# Reshaping a minibinder against a bacterial histidine phosphatase family protein

The starting design is a 65-residue minibinder with three strands followed by a helix, and its model settles into no reliable position on the target, a bacterial protein of the histidine phosphatase family. All structures and binding outcomes here are computed predictions, and none comes from an experiment.

Target sequence: MLIIVRHGRTVANAKGLLQGRIDNPLDVQGLRQAQHIARALGHVDVVISSPLQRALQTAEPLGLPCRVDQRWVELDYGEWDEKPVSEITKEQWASWRSDSSFTPPGGESLQQLDTRIAEACEELLPEAEKSNIAVFTHVSPIKSAVSWTLGAEQQISWSLNVGQAQITRIAIREGRPVLVSFNETWHLEDE

Starting binder sequence: SIDLSDFDFDIKELKDKKGNPIYLLSVSEKKTGKSASSVVYETDDNFDIDGRYIKQIKPYKEYKS

The predicted pose of the binder on its target:
Amino acid sequence: MLIIVRHGRTVANAKGLLQGRIDNPLDVQGLRQAQHIARALGHVDVVISSPLQRALQTAEPLGLPCRVDQRWVELDYGEWDEKPVSEITKEQWASWRSDSSFTPPGGESLQQLDTRIAEACEELLPEAEKSNIAVFTHVSPIKSAVSWTLGAEQQISWSLNVGQAQITRIAIREGRPVLVSFNETWHLEDE
Amino acid sequence: SIDLSDFDFDIKELKDKKGNPIYLLSVSEKKTGKSASSVVYETDDNFDIDGRYIKQIKPYKEYKS
């Protein structure tokens, strides 16, 4: 099974900032979320993570050796990195939604992201059929992996909500990916 | 054992690359906001109303018919 996890909360998430390649650590709540994730994953054979601290820290409570794969890093927002989400204009959002080749200045397009995530997922298919692989990553890679699983249009990424510290589970059946569950948040405590 | 009034249900229509519909069912517990989602087909063989995972989803190549 391929089990894909969004990292826990950071201070940038709490402040409503775009968070791409900037290497922010988890905040206190993010560290609590990581503990809940570890209990919810069940048996895990292999741990893979994005190189960014927030993903690595989210994987730490599993206590397993972690393999870093650069292809699971968040979308490169380029010059938009660390901007308040509110500073991105409606026109900029509309351009981004309508054109998957659009690139934030100095950044990466959703087409480029989809290419690297599809390669990573295809490479894992044989192993994921025989073992439980947990991947610790970010919003855009998760949306891309779900789109890949479903054979869906790229635009569905704009219709998907990926919660903080969510779990997504993809079974491999006869060499083919099957979405078992998406955006699980039942493991999180919220008072 | 399950009280459906404790849950919110949402169905979202997505499309595959051929334009065929894909239906995503989301189930949320009202008190906590805890949720899960999965793909639902017209003939739902494996839907679990307890808010647990939908177990047996058709292979993705069935979307290509």

Each mutant is compared with the parent sequence, the best design up to that point. Replacements are always in the binder.

## 1. K15→G and K34→L

With K15→G in the first strand and K34→L in the third, predicted affinity is lower, so the parent sequence stays. Both replacements remove a positive charge, but neither design can be placed reliably, and there are no contacts to explain the loss.

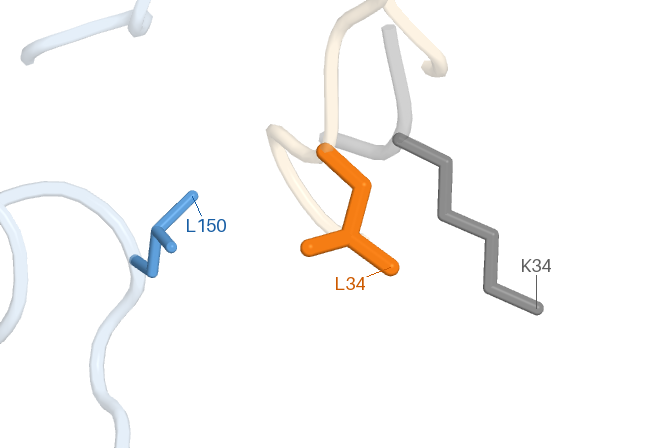
K34→L near target L150, with the old side chain in gray, the new one in orange and the target in blue. Dashes in these pictures mark polar contacts in a single prediction; the text counts only contacts that most of the models share.

## 2. Y41→W

Y41→W, in the third strand, leaves predicted affinity about the same and is not kept. The binder's position is as uncertain with the larger ring as with tyrosine.

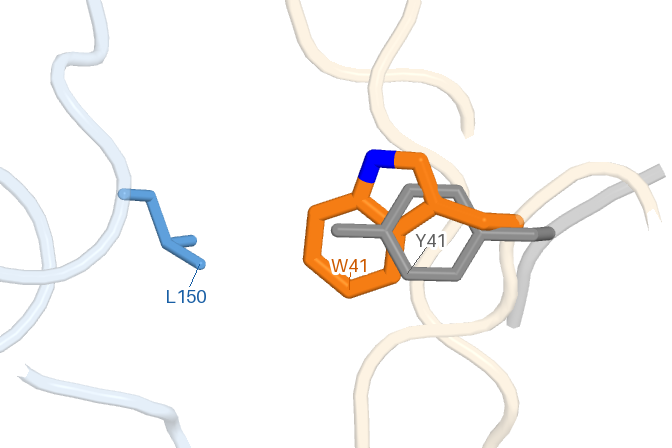
Y41→W beside target L150.

## 3. I22→F

The second-strand replacement I22→F lowers predicted affinity and is dropped. A branched aliphatic side chain becomes a flat ring, but without a dependable model of either complex, the cause remains open.

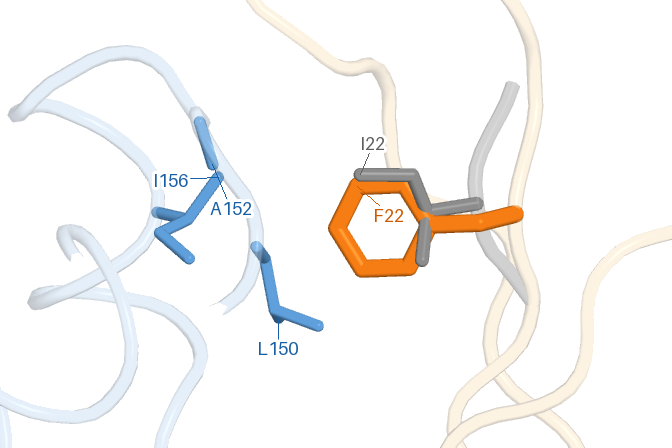
I22→F with target L150, A152 and I156.

## 4. S35→G

S35→G, in the third strand, gives higher predicted affinity, and this mutant becomes the parent sequence. The binder now takes a defined position, with the backbone of G35 hydrogen bonded to target T185, including a main-chain pairing like that between strands of a sheet. Removing the side chain probably makes this close approach easier.

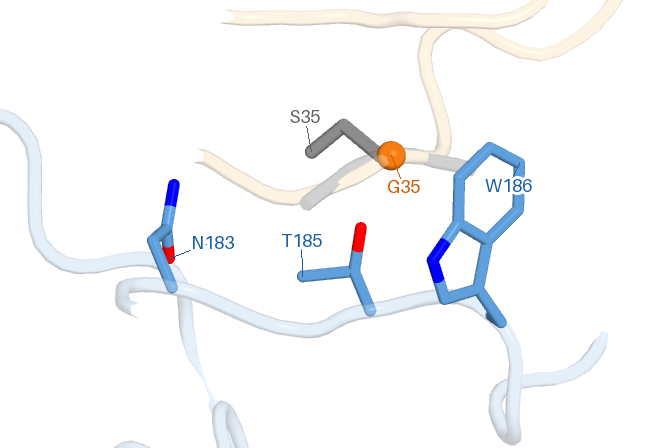
S35→G with target N183, T185 and W186.

## 5. G33→A

After G33→A, also in the third strand, predicted affinity is far lower, and glycine stays. G33 only grazes target T185, yet with alanine the binder loses its defined position. Such a light contact hardly explains this. The chain may need a backbone conformation here that glycine adopts more easily.

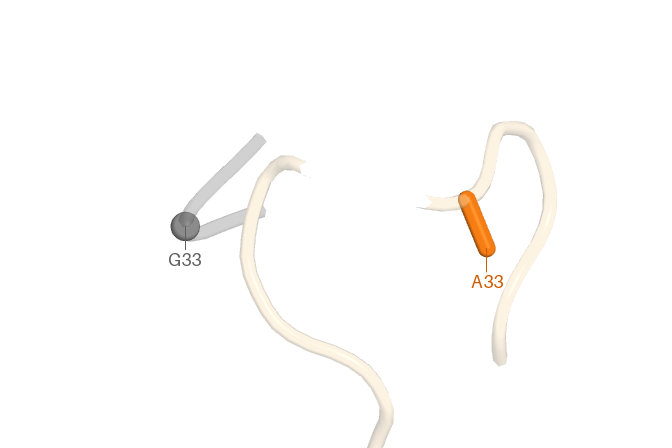
Close-up of G33→A in the binder.

## 6. L14→I and G35→A

Combining L14→I with G35→A makes predicted affinity much lower, and neither is kept. In the parent sequence, first-strand L14 rests against target I156 while G35 pairs with target T185. The mutant cannot be placed reliably. A methyl group hindering that pairing would fit mutant 4, although the altered branching at position 14 may also contribute.

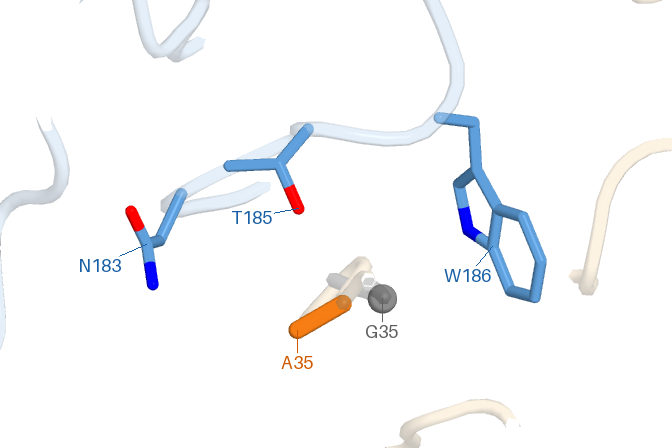
G35→A with target N183, T185 and W186.

## 7. K34→R and A36→S

Together, K34→R and A36→S raise predicted affinity, and both enter the parent sequence. Arginine preserves lysine's contact with target T185, its salt bridge to target D190 and its hydrogen bond to the backbone of target L188. It also lies against L188, giving up target W186 and E189. Serine, like alanine, sits against target E184 and W186, but adds a hydrogen bond to the tryptophan. Either replacement could account for the gain.

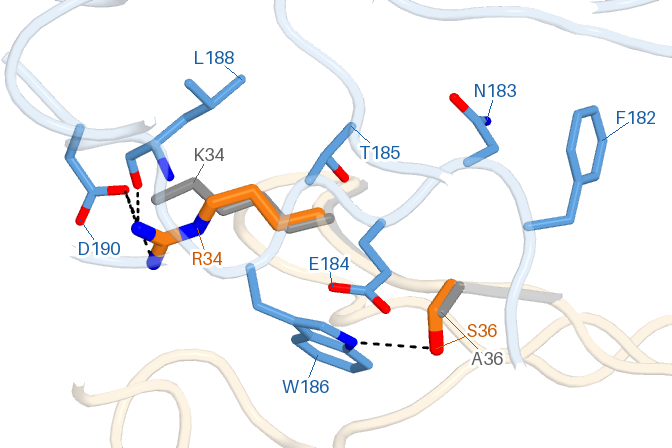
K34→R and A36→S along target E184, T185, W186, L188 and D190.

## 8. R34→Q and G35→V

The mutant carrying R34→Q and G35→V has far lower predicted affinity and is discarded. No convincing complex remains. Glutamine lacks the charge behind the salt bridge to target D190, and valine puts a branched side chain where glycine pairs with target T185. Both are plausible causes, and their effects cannot be separated.

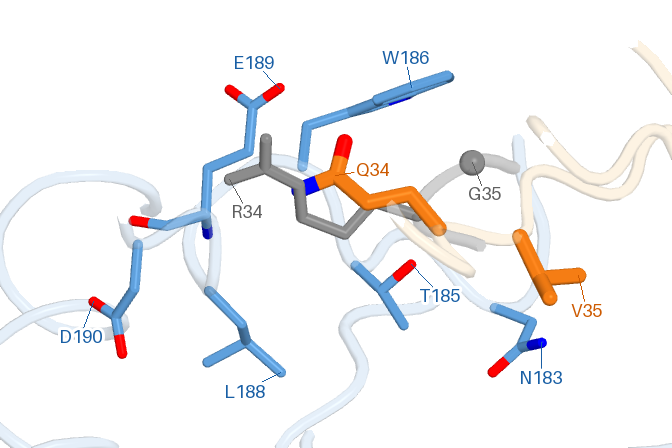
R34→Q and G35→V with target T185, W186, L188 and D190.

## 9. E29→H and P59→S

With E29→H in the second strand and P59→S in the helix, predicted affinity is higher, and both are carried forward. Histidine meets target W186 more lightly than glutamate does, while serine brushes the same residue from a position where proline has no stable contact. Elsewhere, binder T32 reaches target D190, binder Y63 meets target A40, and binder R34 shifts its hydrogen bond from the backbone of target L188 to that of E189.

Removing an acid near the target's acidic tail may help, as may relieving the helix of a proline.

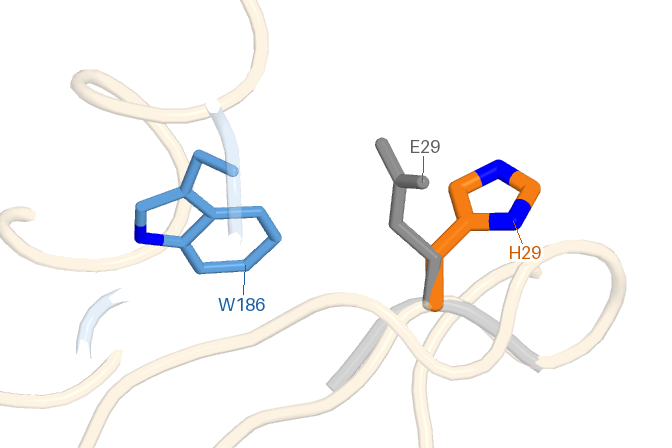
E29→H next to target W186.

## 10. S38→T

S38→T adds just a methyl group to the third strand, yet predicted affinity is far lower, so serine stays. Where serine skims target V180, threonine hydrogen bonds to its backbone, and binder L24 and Y41 gain contact with target F182 and L150, respectively. However, binder Y60 and Y63 both lose target W186, and Y63 also leaves target A40. The branched side chain may shift the binder at the expense of its helix contacts.

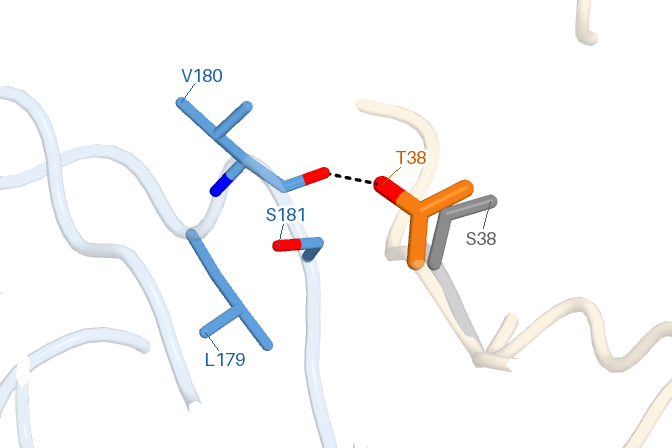
S38→T opposite target L179, V180 and S181.

## 11. E13→K and Q56→L

E13→K and Q56→L yield higher predicted affinity and join the parent sequence. First-strand position 13 has no lasting target contact with either side chain, and helix position 56 only brushes target W186 before and after.

The contact changes lie elsewhere. Binder T32 gains a main-chain hydrogen bond with target E191, and the hydrogen bond to target W186 passes from binder S36 to S59. The benefit may be indirect, through net charge or leucine's preference for helices.

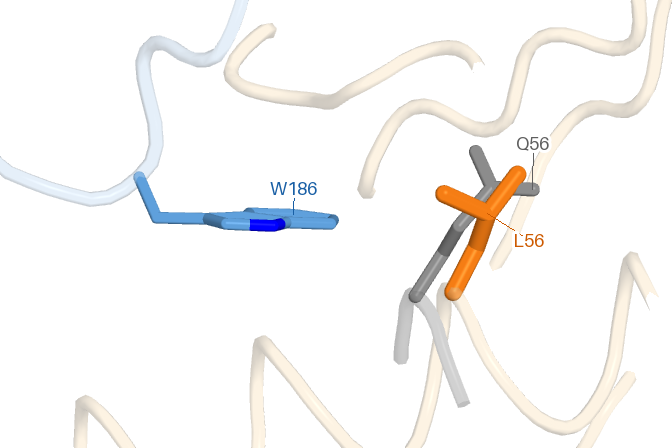
Q56→L near target W186.

## 12. F7→Y, L24→P, R34→E and S38→Y

When F7→Y, L24→P, R34→E and S38→Y come together, predicted affinity is much lower, and the parent sequence stands. The mutant has no defined placement. Beforehand, F7 lies against target W186, L24 grazes target L160 and F182, R34 forms a salt bridge with target E191, and S38 hydrogen bonds to the backbone of target V180.

There are several suspects: proline disrupts strand hydrogen bonding, glutamate should repel the acidic tail, and tyrosine may be too bulky at position 38.

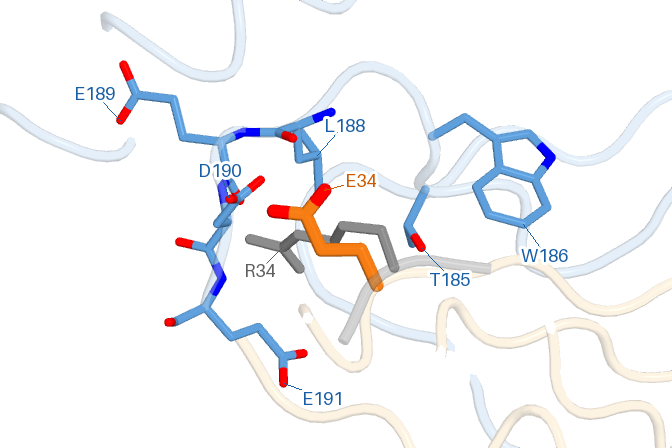
R34→E with target L188, E189, D190 and E191.

## 13. P21→I, T32→S, T43→N and E62→K

For P21→I, T32→S, T43→N and E62→K, predicted affinity is higher, and all four are retained. Only loop position 32 holds a steady contact, and serine does what threonine does, resting against target D190 and pairing with the backbone of target E191. Binder Y63 trades a hydrogen bond to the backbone of target H187 for one to target E184.

These contacts do not clearly explain the gain, though E62→K again makes the binder less negative, which may suit this acidic site.

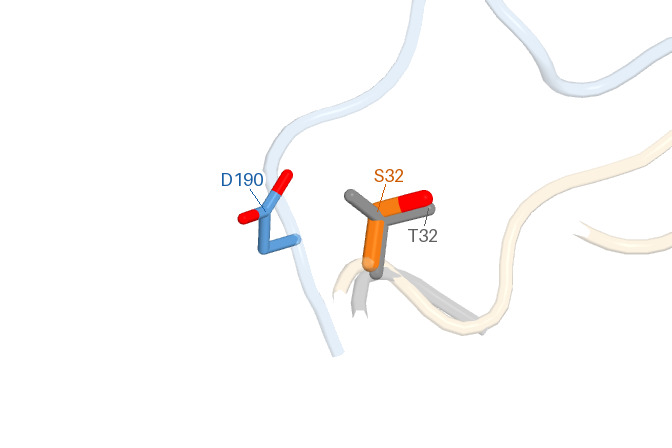
T32→S beside target D190.

## 14. K12→Y, L14→Y, S36→M and S59→Q

The set K12→Y, L14→Y, S36→M and S59→Q sends predicted affinity far lower and is not adopted. Position 12 loses its hydrogen bond to the backbone of target S159, although Y14 now bonds to that serine while keeping contact with target I156. Methionine sits against target E184 and W186, as serine does.

Binder V27 gains contact with target W186, but position 59 loses its hydrogen bond there, and binder Y63 loses both its contact with target A40 and its bond to target E184. As in mutant 10, new strand contacts apparently fail to compensate for a less engaged helix.

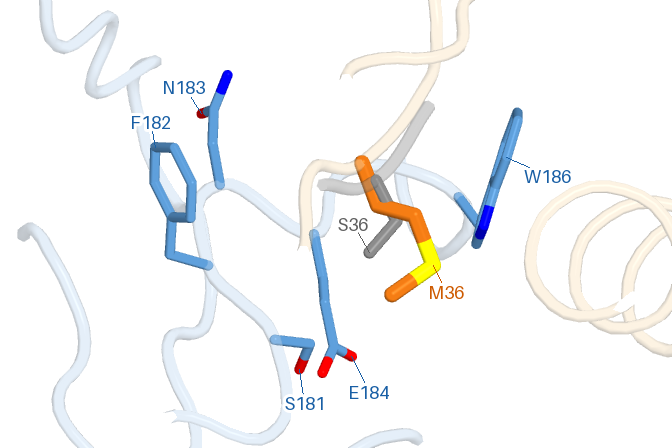
S36→M with target F182, E184 and W186.

## 15. I22→A, L24→I, G35→D and Y41→E

With I22→A, L24→I, G35→D and Y41→E, predicted affinity is much lower, leaving the parent sequence unchanged. Aspartate keeps the backbone pairing with target T185 and adds hydrogen bonds to target N183 and T185, so a side chain can fit at position 35. I24 fits more closely against target F182 and reaches target S159. A22 loses a faint contact with target L150, while E41 retains one.

Meanwhile, binder K12 loses its bond to target S159, binder K17 releases target G151, and binder D16 comes close to target E153. That repulsion and the added negative charge may outweigh the new bonds.

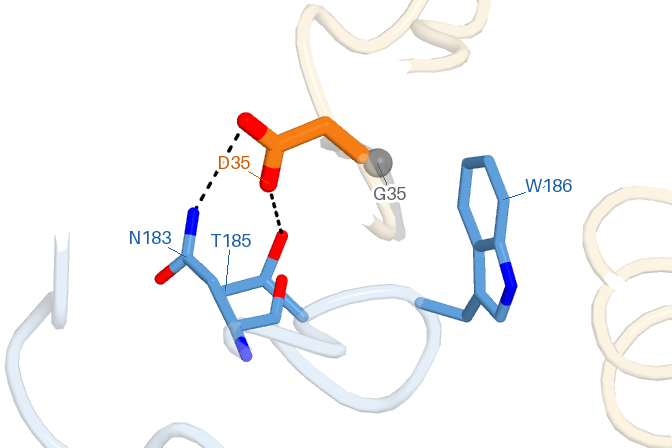
G35→D with target N183, T185 and W186.

## 16. K17→A and H29→E

K17→A paired with H29→E lowers predicted affinity, and neither is retained. Loop residue K17 lies along target G151, A152 and E153, with a main-chain hydrogen bond to G151, whereas alanine merely grazes E153. Position 29 brushes target W186 either way, but binder S32 lets go of target D190 and E191, and binder R34 no longer lies against E191. Both regions seem to loosen, and either replacement could be responsible.

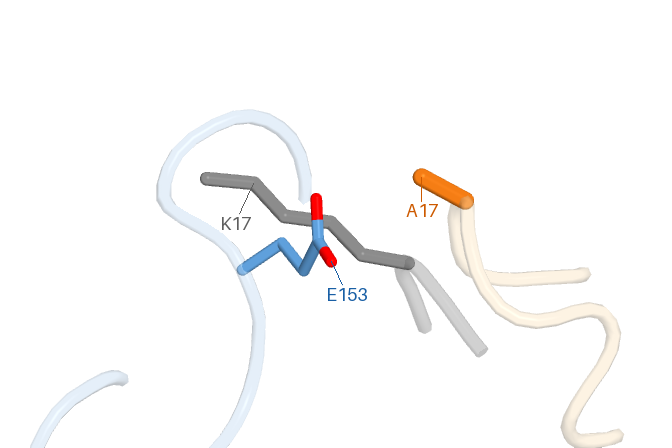
K17→A near target E153.

## 17. R34→N, S38→A, Y60→P and K64→P

R34→N, S38→A, Y60→P and K64→P produce far lower predicted affinity, and the mutant, which has no reliable position, is set aside. Asparagine lacks the reach and charge that arginine brings to target E191, and alanine alters a light contact with target V180. Y60 leans against target W186 and K64 skims it, so the prolines remove those side chains and probably distort the helix too.

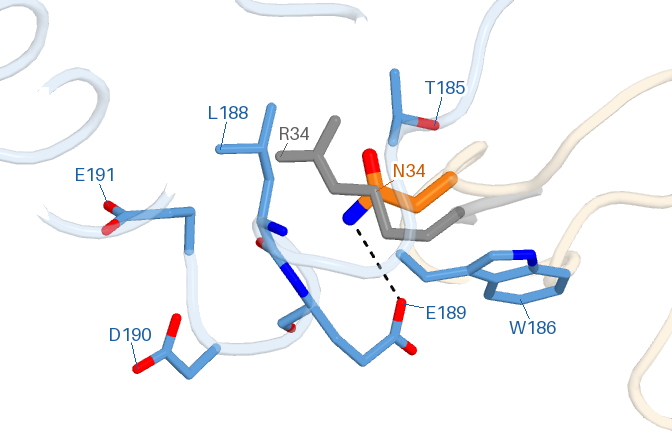
R34→N with target T185, W186, L188 and E191.

## 18. I22→F and Y41→W

With I22→F and Y41→W together, predicted affinity is essentially unchanged, and the parent sequence is kept. Both rings turn glancing contacts with target L150 into closer packing, and F22 also reaches target A152. Binder L14, however, loses target I156, which may cancel the benefit. I22→F alone lowers predicted affinity in the starting design, so its effect may depend on the surrounding sequence.

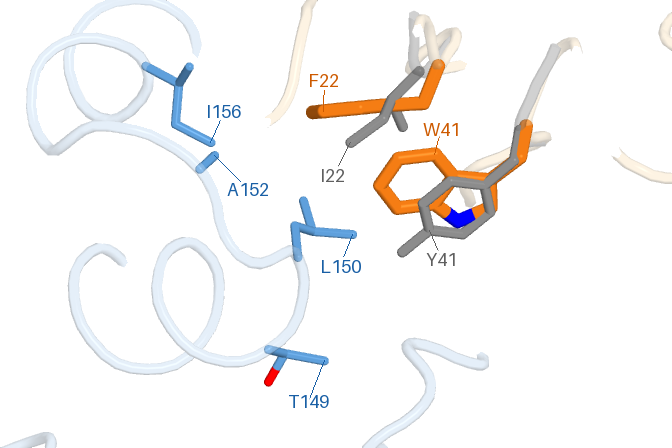
I22→F and Y41→W with target T149, L150, A152 and I156.

## The final design

The best design is mutant 13, with far higher predicted affinity than the start and a confidently modelled interface. It carries E13→K, P21→I, E29→H, T32→S, K34→R, S35→G, A36→S, T43→N, Q56→L, P59→S and E62→K.

Final binder sequence: SIDLSDFDFDIKKLKDKKGNIIYLLSVSHKKSGRGSSSVVYENDDNFDIDGRYIKLIKSYKKYKS

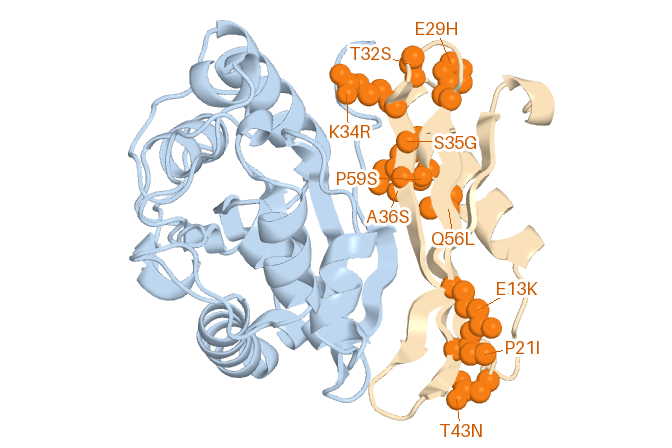
The final complex, with the target in pale blue, the binder in pale orange and side chains that differ from the start as orange spheres.

## What this target wants from a binder

The predictions favor a strand laid backbone to backbone along the target, with binder G35 pairing with target T185 and binder S37 with target F182. Single replacements support glycine over serine at position 35, glycine over alanine at 33, and serine over threonine at 38.

They also favor surrounding target W186 with aromatic and small polar side chains, here binder F7, Y60, Y63, S36 and S59. Y63 additionally hydrogen bonds to target R169 and E184. The target's acidic tail appears to suit a long, positive side chain at binder position 34, helped by the backbone of S32, though neither is tested alone. Binder L14 supplies hydrophobic contact with target I156, and V39 with target L150 and L179, while binder K12 and K17 bond to the target backbone at S159 and G151.

The predictions argue against extra bulk at binder positions 33, 35 and 38 and, less directly, against added acids or new prolines in strands and helix. Larger rings near target L150 bring no predicted gain, and neither do new contacts that come at the cost of the helix's hold on target W186.